Side-chain swaps in a nanobody designed against a PcfJ domain-containing protein

The target was a PcfJ domain-containing protein from Mannheimia haemolytica, possibly a single domain of it. The site was formed mainly by helices, together with neighbouring strands and loops. All structures and effects on binding described here came from computation, and none was measured.

Target sequence: MMRLTKHFYLLSTSWSSPIDICYINEIEFQPLTTGQMLFDEGQRMRHCIFTYIDICSEGRYLAFSVKIANESATLGLIKHRGNWKIEQFRYACNIAVCEPMILAAAQKLCKLLNKQSALPQN

Starting nanobody sequence: QVQLQESGGGLVQAGGSLRLSCAASGSTISDYNLGWYRQAPGKLRELVAAISRYGITYYADSVKGRFTISRDNAKNTVYLQMNSLKAEDTAVYYCNADYLSPGRREDYWGQGTQVTVSS

The predicted pose of the binder on its target:
């Protein structure tokens, strides 16, 4: 009987995203919805996003691979009290994304996600 | 507050081995994701290896098969065993401890330890 290691099991873990690939201000946002996708993103971008598999699988974190003309970045959103907020937004090697127009696109993505959330109405 | 202190760096011939240690103080590291990064002159800091709080390991392609990350929560220490060293491994190596939950973000870095691989 083949036994799955803890590493293999976690990389094969998947979760749903409230939103599919989308484009905001011609910036592509691709949700990362499996442990393998997070692992590949960390490999490509030289950071440790894959260490967040557990909170992604619990629906508390959502990461995106972001394409901005000639560059790539990783966007991390965290769910706090029912609302998605930008947690980190980094180019390769953890260089912070600082461009106002790019940050505005990520904020617009958060607003779209928060409108789609099924929040209790009390 | 967590303080991280790297040790074990130095000068080594190509093909040799080194073991880096990163001792943490101020708090236990058992809930932290831990990593080793490196930065060579004129280059950006890059992830070398990481180990999650659940023991999931990650290695950059350039070091896979040669480097091994491990953690010893009882000693509050993370290690990087570096074998078959190459000149391209020459860099300052930094230890990182990372914790993230809703409403709480902690990110700590060591001061770095130099590794120099001579040909």

Residues were numbered sequentially along each chain, without an antibody numbering scheme. Each design was built on the working design, the best obtained up to that point. The starting nanobody first held that role, although it could not be placed on the target with confidence.

The first design, Tyr54Phe, removed a hydroxyl from the binder's CDR2, at a position with no assignable contacts. Versus the starting nanobody, the variant was probably the weaker binder. It also lacked a reliable pose, so contacts could not explain the difference, and it was dropped.

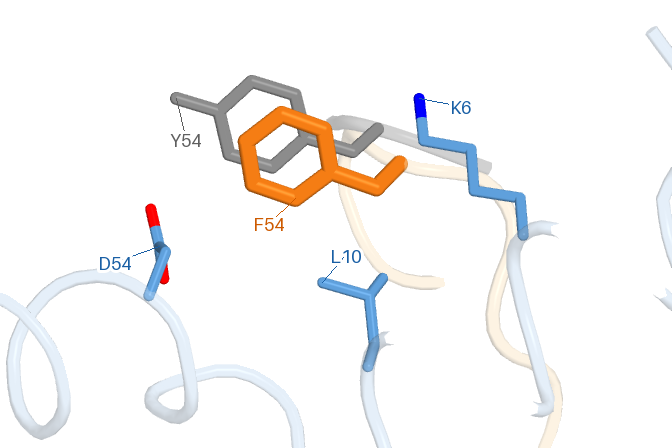
Tyr54Phe near target Lys6, Leu10 and Asp54, with the old side chain gray, the new one orange and target residues blue. Only one of the repeated predictions is pictured each time, with dashes for its possible hydrogen bonds; only those that persist from model to model count as bonds in the text.

The next design combined Tyr54Val and Ile56Phe in CDR2 with Asp98Leu in CDR3, again without known contacts for the old residues. Carrying these swaps, the modelled complex appeared less stable than that of the starting nanobody. Its placement remained uncertain, no single swap could be blamed, and none was kept.

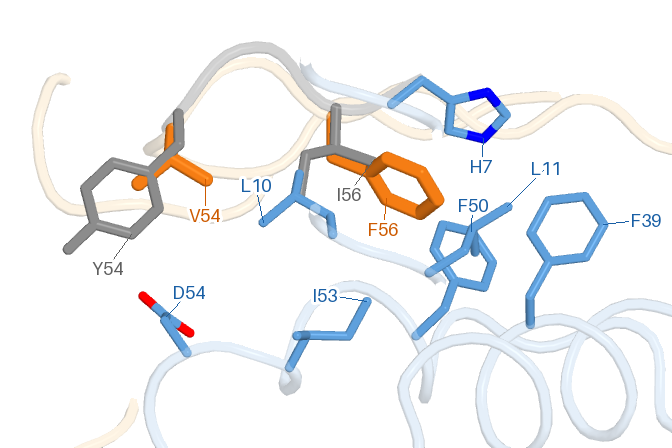
Ile56Phe and Tyr54Val with target His7, Leu10, Leu11, Phe39, Phe50, Ile53 and Asp54.

Ile56Leu moved the branch point of a CDR2 side chain whose partners were still undefined. For this swap, predicted binding was higher. The nanobody now adopted a credible pose, with Leu56 resting against target His7 and Phe50. Because the two residues are isomers, shape probably accounted for the gain, with leucine fitting the ringed surface better. This became the working design.

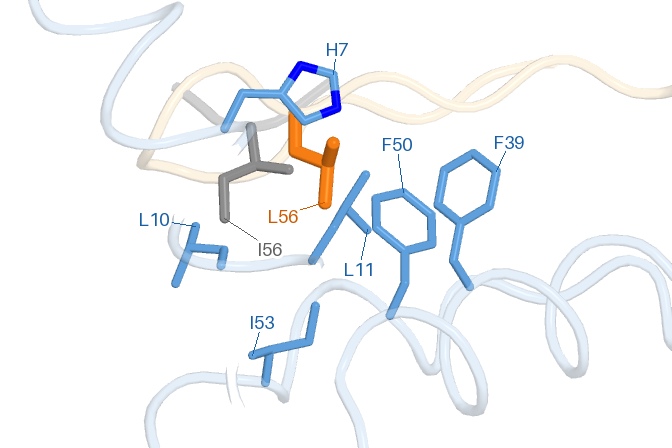
Ile56Leu among target His7, Leu10, Leu11, Phe39, Phe50 and Ile53.

Leu100Trp enlarged a CDR3 residue that lay against target Tyr52, Ile55, Tyr61, Ile78 and Glu87. With this swap, the binder was predicted to bind far less tightly, and Leu100 stayed. No dependable pose remained, which suggested that the indole was too bulky for this largely hydrophobic pocket.

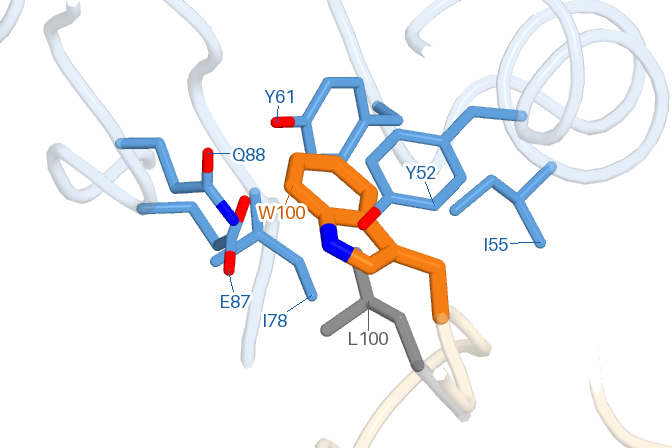
Leu100Trp laid onto the earlier design's pose, with target Tyr52, Ile55, Tyr61, Ile78, Glu87 and Gln88.

Tyr54Val, now made alone, replaced a CDR2 ring that touched target Lys6, Leu10 and Asp54. Versus the working design, the variant was predicted to be about as good a binder, and it was not adopted. Val54 gave up that packing but formed a backbone hydrogen bond to target Lys6, which may have compensated.

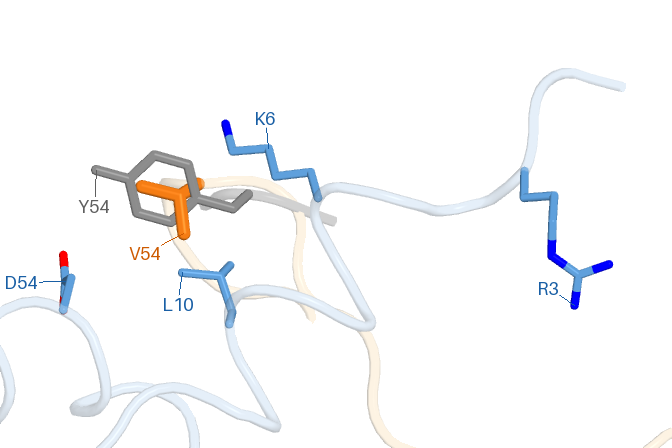
Tyr54Val beside target Arg3, Lys6, Leu10 and Asp54.

Thr57Ser removed a methyl group from a CDR2 residue that only grazed target Phe39 and Phe50. Carrying it, the modelled complex appeared about as stable as that of the working design. Ser57 made a backbone hydrogen bond to target His7. Binder Tyr54, Tyr58 and Asp61 gained contacts with target Lys6, Gly42 and Gln43, respectively, while binder Leu100 lost target Ile55. The methyl seemed to matter little, and Thr57 was retained.

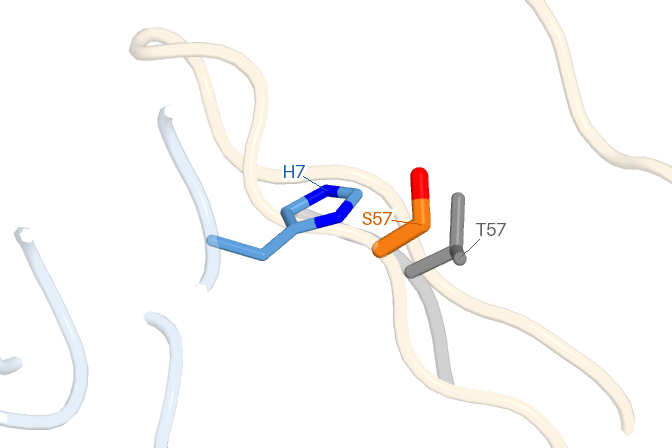
Thr57Ser next to target His7.

Tyr59Trp enlarged a CDR2 residue in marginal contact with target Gln43. For this swap, predicted binding was essentially steady. Trp59 hydrogen-bonded to Gln43 through its backbone, and the binder's framework Glu46 met target Arg46. A backbone bond needs no particular ring, which may be why the indole added nothing. The working design was unchanged.

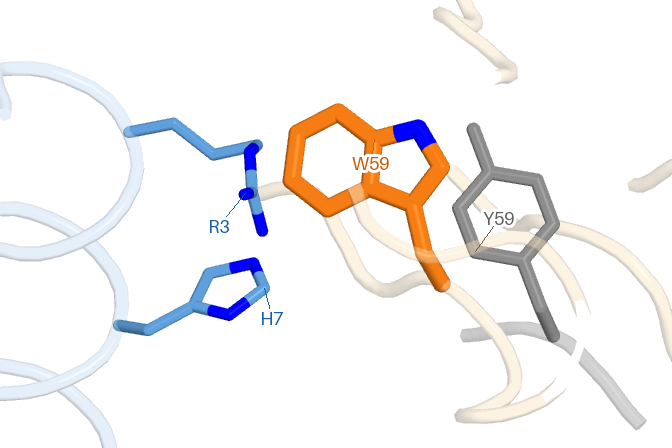
Tyr59Trp with target Arg3 and His7.

Leu100Arg put a positive charge on the CDR3 residue seated among target Tyr52, Ile55, Tyr61, Ile78 and Glu87. With it, the binder was expected to bind much less tightly, and the swap was discarded. The variant could not be positioned reliably. Although Glu87 offered an opposite charge, burying a guanidinium among nonpolar side chains probably cost more than pairing could return.

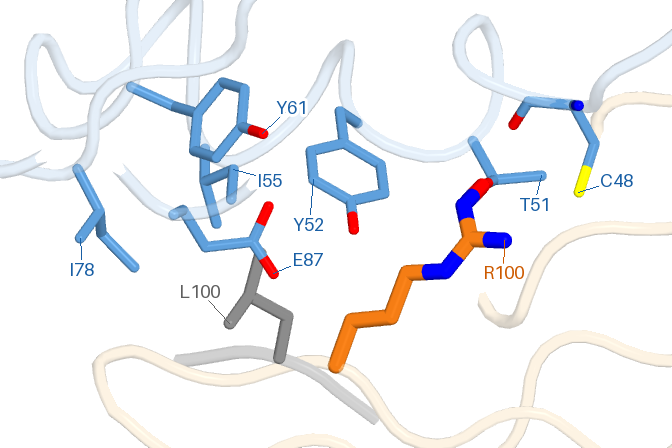
Leu100Arg with target Cys48, Thr51, Tyr52, Ile55, Tyr61, Ile78 and Glu87.

Leu100Lys introduced a slimmer cation where leucine made those same contacts. Versus the working design, this variant was predicted to be a far weaker binder. It too had no trustworthy pose and was set aside, consistent with a pocket that favored a compact nonpolar group over a long charged one.

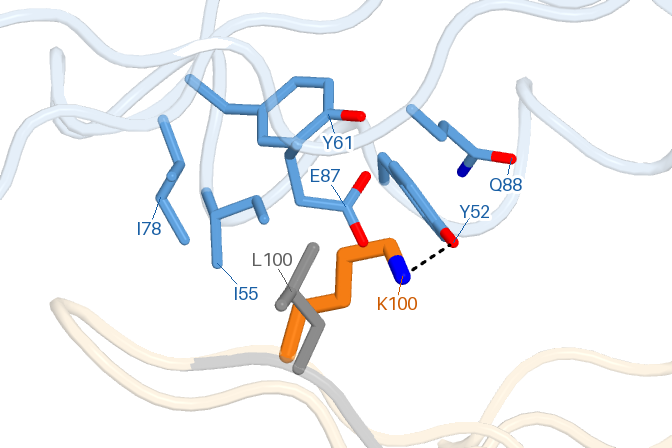
Leu100Lys with target Tyr52, Ile55, Tyr61, Ile78, Glu87 and Gln88.

Leu56Asn placed an amide on the CDR2 residue that contacted target His7 and Phe50. Carrying this swap, the modelled complex appeared much less stable, and its pose became uncertain. Asparagine branches like leucine but is polar, so the position probably required hydrophobicity as well as shape. Leu56 was kept.

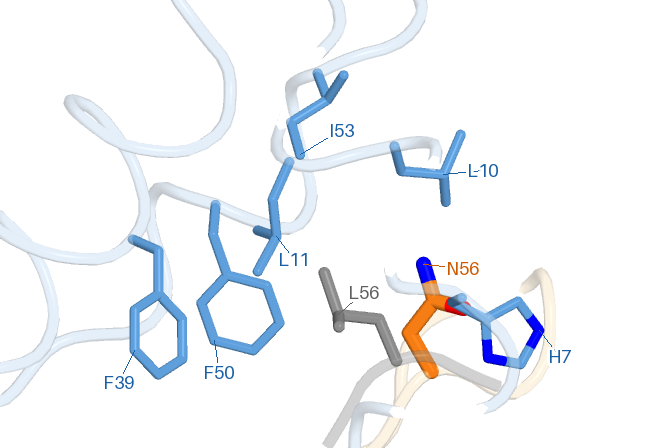
Leu56Asn among target His7, Leu10, Leu11, Phe39, Phe50 and Ile53.

Leu100Ala cut back to a methyl the side chain that spanned target Tyr52, Ile55, Tyr61, Ile78 and Glu87. For this swap, predicted binding was lower, though the decline was smaller than with tryptophan, arginine or lysine. No convincing pose emerged, and the design was dropped. Leaving the pocket underfilled was apparently less costly than crowding it or adding charge.

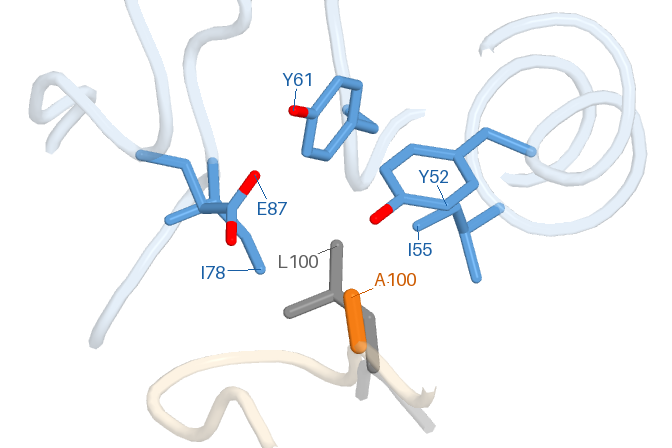
Leu100Ala facing target Tyr52, Ile55, Tyr61, Ile78 and Glu87.

Asp98Phe, Tyr99Arg and Leu100Ile were made together in CDR3. Asp98 had hydrogen-bonded to target Tyr52, Tyr99 had no consistent partner, and Leu100 had occupied its pocket. With these swaps, the binder was predicted to bind far less tightly, and none was carried forward. The pose was no longer secure. Loss of the hydrogen bond or altered branching in the pocket may have contributed, but the effects could not be separated.

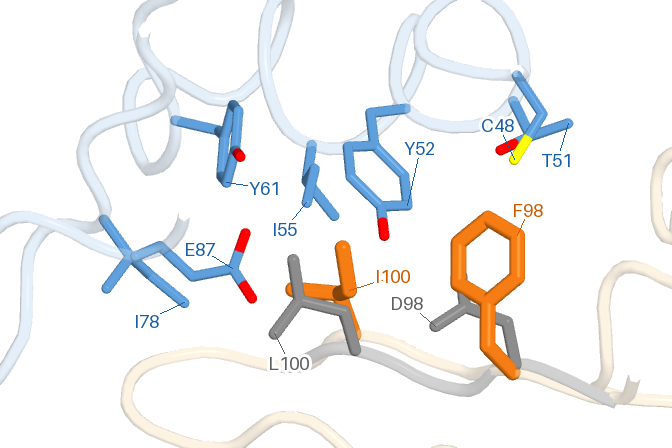
Leu100Ile and Asp98Phe laid onto the earlier design's pose, with target Cys48, Thr51, Tyr52, Ile55, Tyr61, Ile78 and Glu87.

Arg105Ser shortened a CDR3 residue that hydrogen-bonded to target Tyr52 and lay against target Glu87 in a salt bridge. Versus the working design, the variant was probably the weaker binder. Its placement was unreliable, plausibly because serine had neither the reach nor the charge to serve those partners. Arg105 remained.

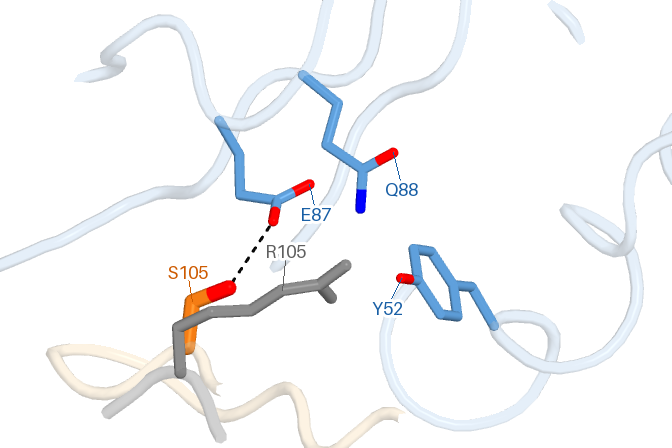
Arg105Ser near target Tyr52, Glu87 and Gln88.

Tyr58Leu exchanged a CDR2 ring, which leaned on target Gln43 and Phe50, for an aliphatic side chain. Carrying this swap, the modelled complex appeared far more stable, and the variant became the working design. Leu58 kept both contacts and added target Phe39 and Gly42, while binder Tyr59 gained a backbone hydrogen bond to Gln43. The smaller residue probably settled closer to the helix, where glycine left room.

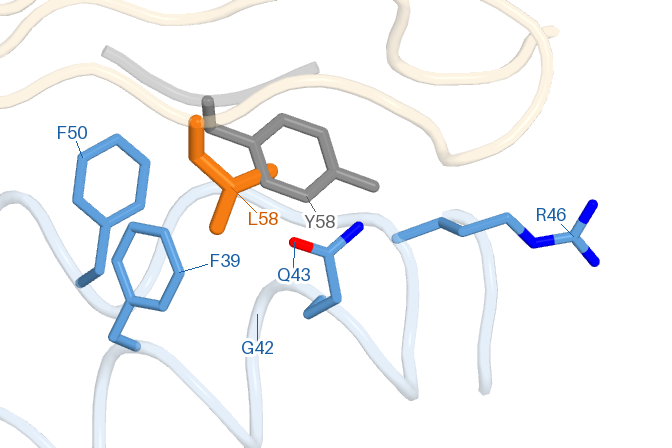
Tyr58Leu against target Phe39, Gly42, Gln43, Arg46 and Phe50.

Ile51Tyr, Arg53His and Leu56His were combined in CDR2. Ile51 had no persistent contact, Arg53 formed a salt bridge with target Asp54, and Leu56 now touched target His7, Leu10 and Phe50. For this combination, predicted binding was much lower. It yielded no credible pose and was rejected. A polar residue at position 56 and a lost charge pair were both plausible causes, though this design isolated neither.

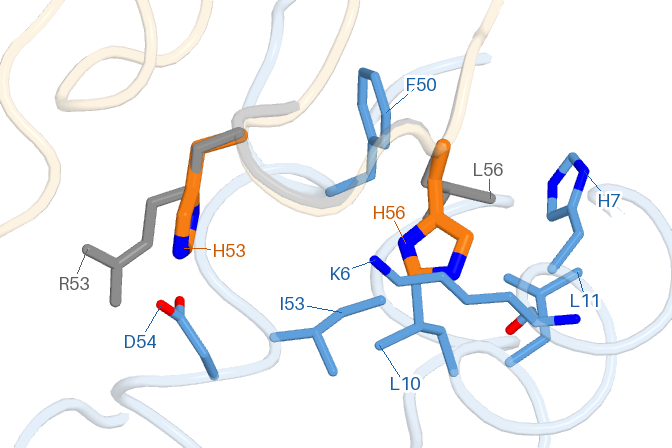
Leu56His and Arg53His laid onto the earlier design's pose, with target Lys6, His7, Leu10, Leu11, Phe50, Ile53 and Asp54.

Asn33Gly removed a CDR1 side chain that pressed on target Thr51 and hydrogen-bonded to both its side chain and its backbone. With this swap, the binder was predicted to bind more tightly, and it became the working design. Gly33 only brushed Thr51, and contact with target Ile55 passed from binder Leu100 to Pro102. The contacts did not readily explain the gain, although the freed space may have let CDR3 resettle.

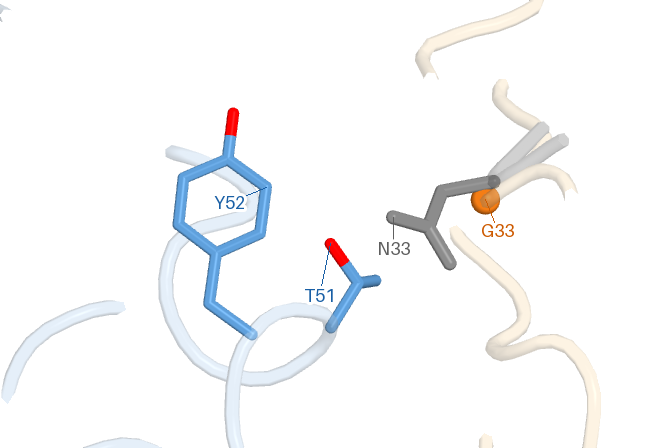
Asn33Gly beside target Thr51 and Tyr52.

Leu100Tyr put a phenol on the CDR3 residue then contacting target Tyr52, Tyr61, Ile78 and Glu87. Versus the working design, the variant was predicted to be a far weaker binder and was not kept. Tyr100 retained only Ile78 among those partners and touched target Ile55 and Arg60 instead. Binder Pro102 lost Ile55, and binder Gly103 lost a backbone hydrogen bond to target His80. The ring probably did not fit and displaced the loop.

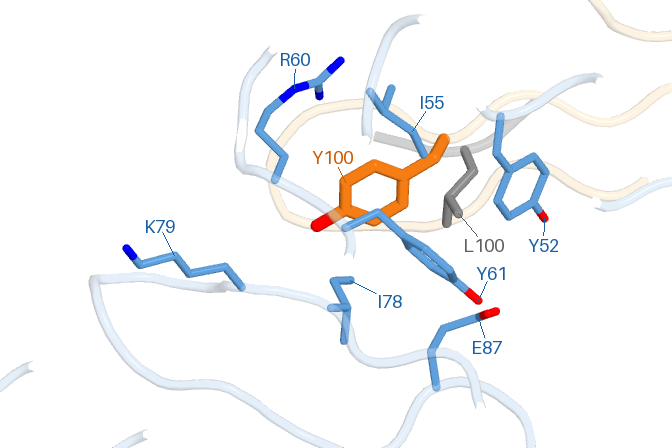
Leu100Tyr with target Tyr52, Ile55, Arg60, Tyr61, Ile78, Lys79 and Glu87.

Arg53Lys and Gly55Thr in CDR2 were combined with Arg104Gly in CDR3. Arg53 by then made only faint contact with target Asp54, Gly55 had a backbone hydrogen bond to target His7, and Arg104 had no regular partner. Carrying these swaps, the modelled complex appeared more stable, and all were kept. Lys53 formed a salt bridge with Asp54, Thr55 added a side-chain hydrogen bond to His7 while keeping the backbone one, and Gly104 remained unengaged. Binder Leu100 lost target Ile78, and binder Gly103 lost its bond to target His80. The new polar contacts may have outweighed these losses, but no swap could be credited individually.

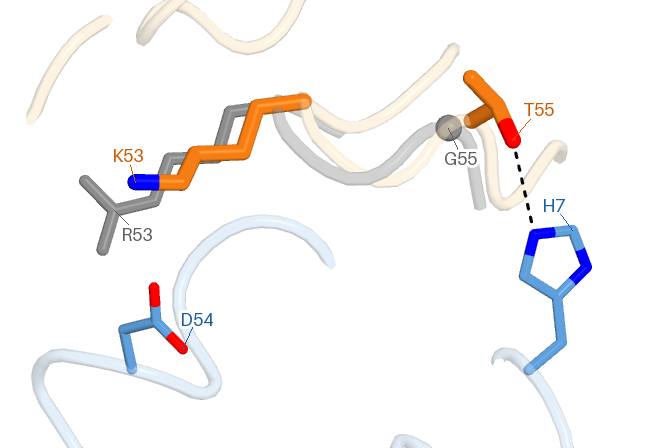
Gly55Thr and Arg53Lys with target His7 and Asp54.

This design was the best overall, carrying Asn33Gly, Arg53Lys, Gly55Thr, Ile56Leu, Tyr58Leu and Arg104Gly. It was predicted to bind far better than the starting nanobody, and its interface was modelled with confidence.

Final nanobody sequence: QVQLQESGGGLVQAGGSLRLSCAASGSTISDYGLGWYRQAPGKLRELVAAISKYTLTLYADSVKGRFTISRDNAKNTVYLQMNSLKAEDTAVYYCNADYLSPGGREDYWGQGTQVTVSS

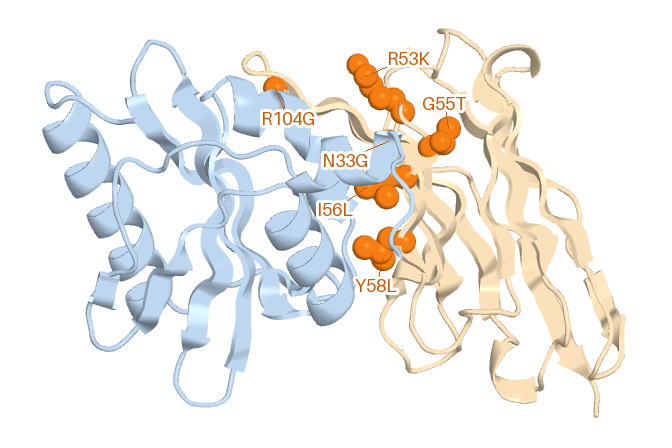
The whole final complex, with the target pale blue, the binder pale orange and side chains that differ from the start as orange spheres.

Overall, the predictions favored leucine at three binder positions. Leu56 lay against target His7, Leu10, Leu11, Phe39 and Phe50, Leu58 against Phe39, Gly42, Gln43 and Phe50, and Leu100 against Tyr52, Ile55, Tyr61 and Glu87. Around them, the models favored a long cation at binder position 105 for target Glu87 and Tyr52, and glycine over asparagine at position 33. The best design also paired binder Lys53, Thr55 and Asp98 with target Asp54, His7 and Tyr52, respectively, although these were never changed singly. Binder positions 54, 57 and 59 accepted valine, serine and tryptophan without predicted benefit. The predictions argued against a polar residue or isoleucine at position 56, tyrosine at 58, a short neutral residue at 105, and aromatic, positively charged or very small side chains at 100.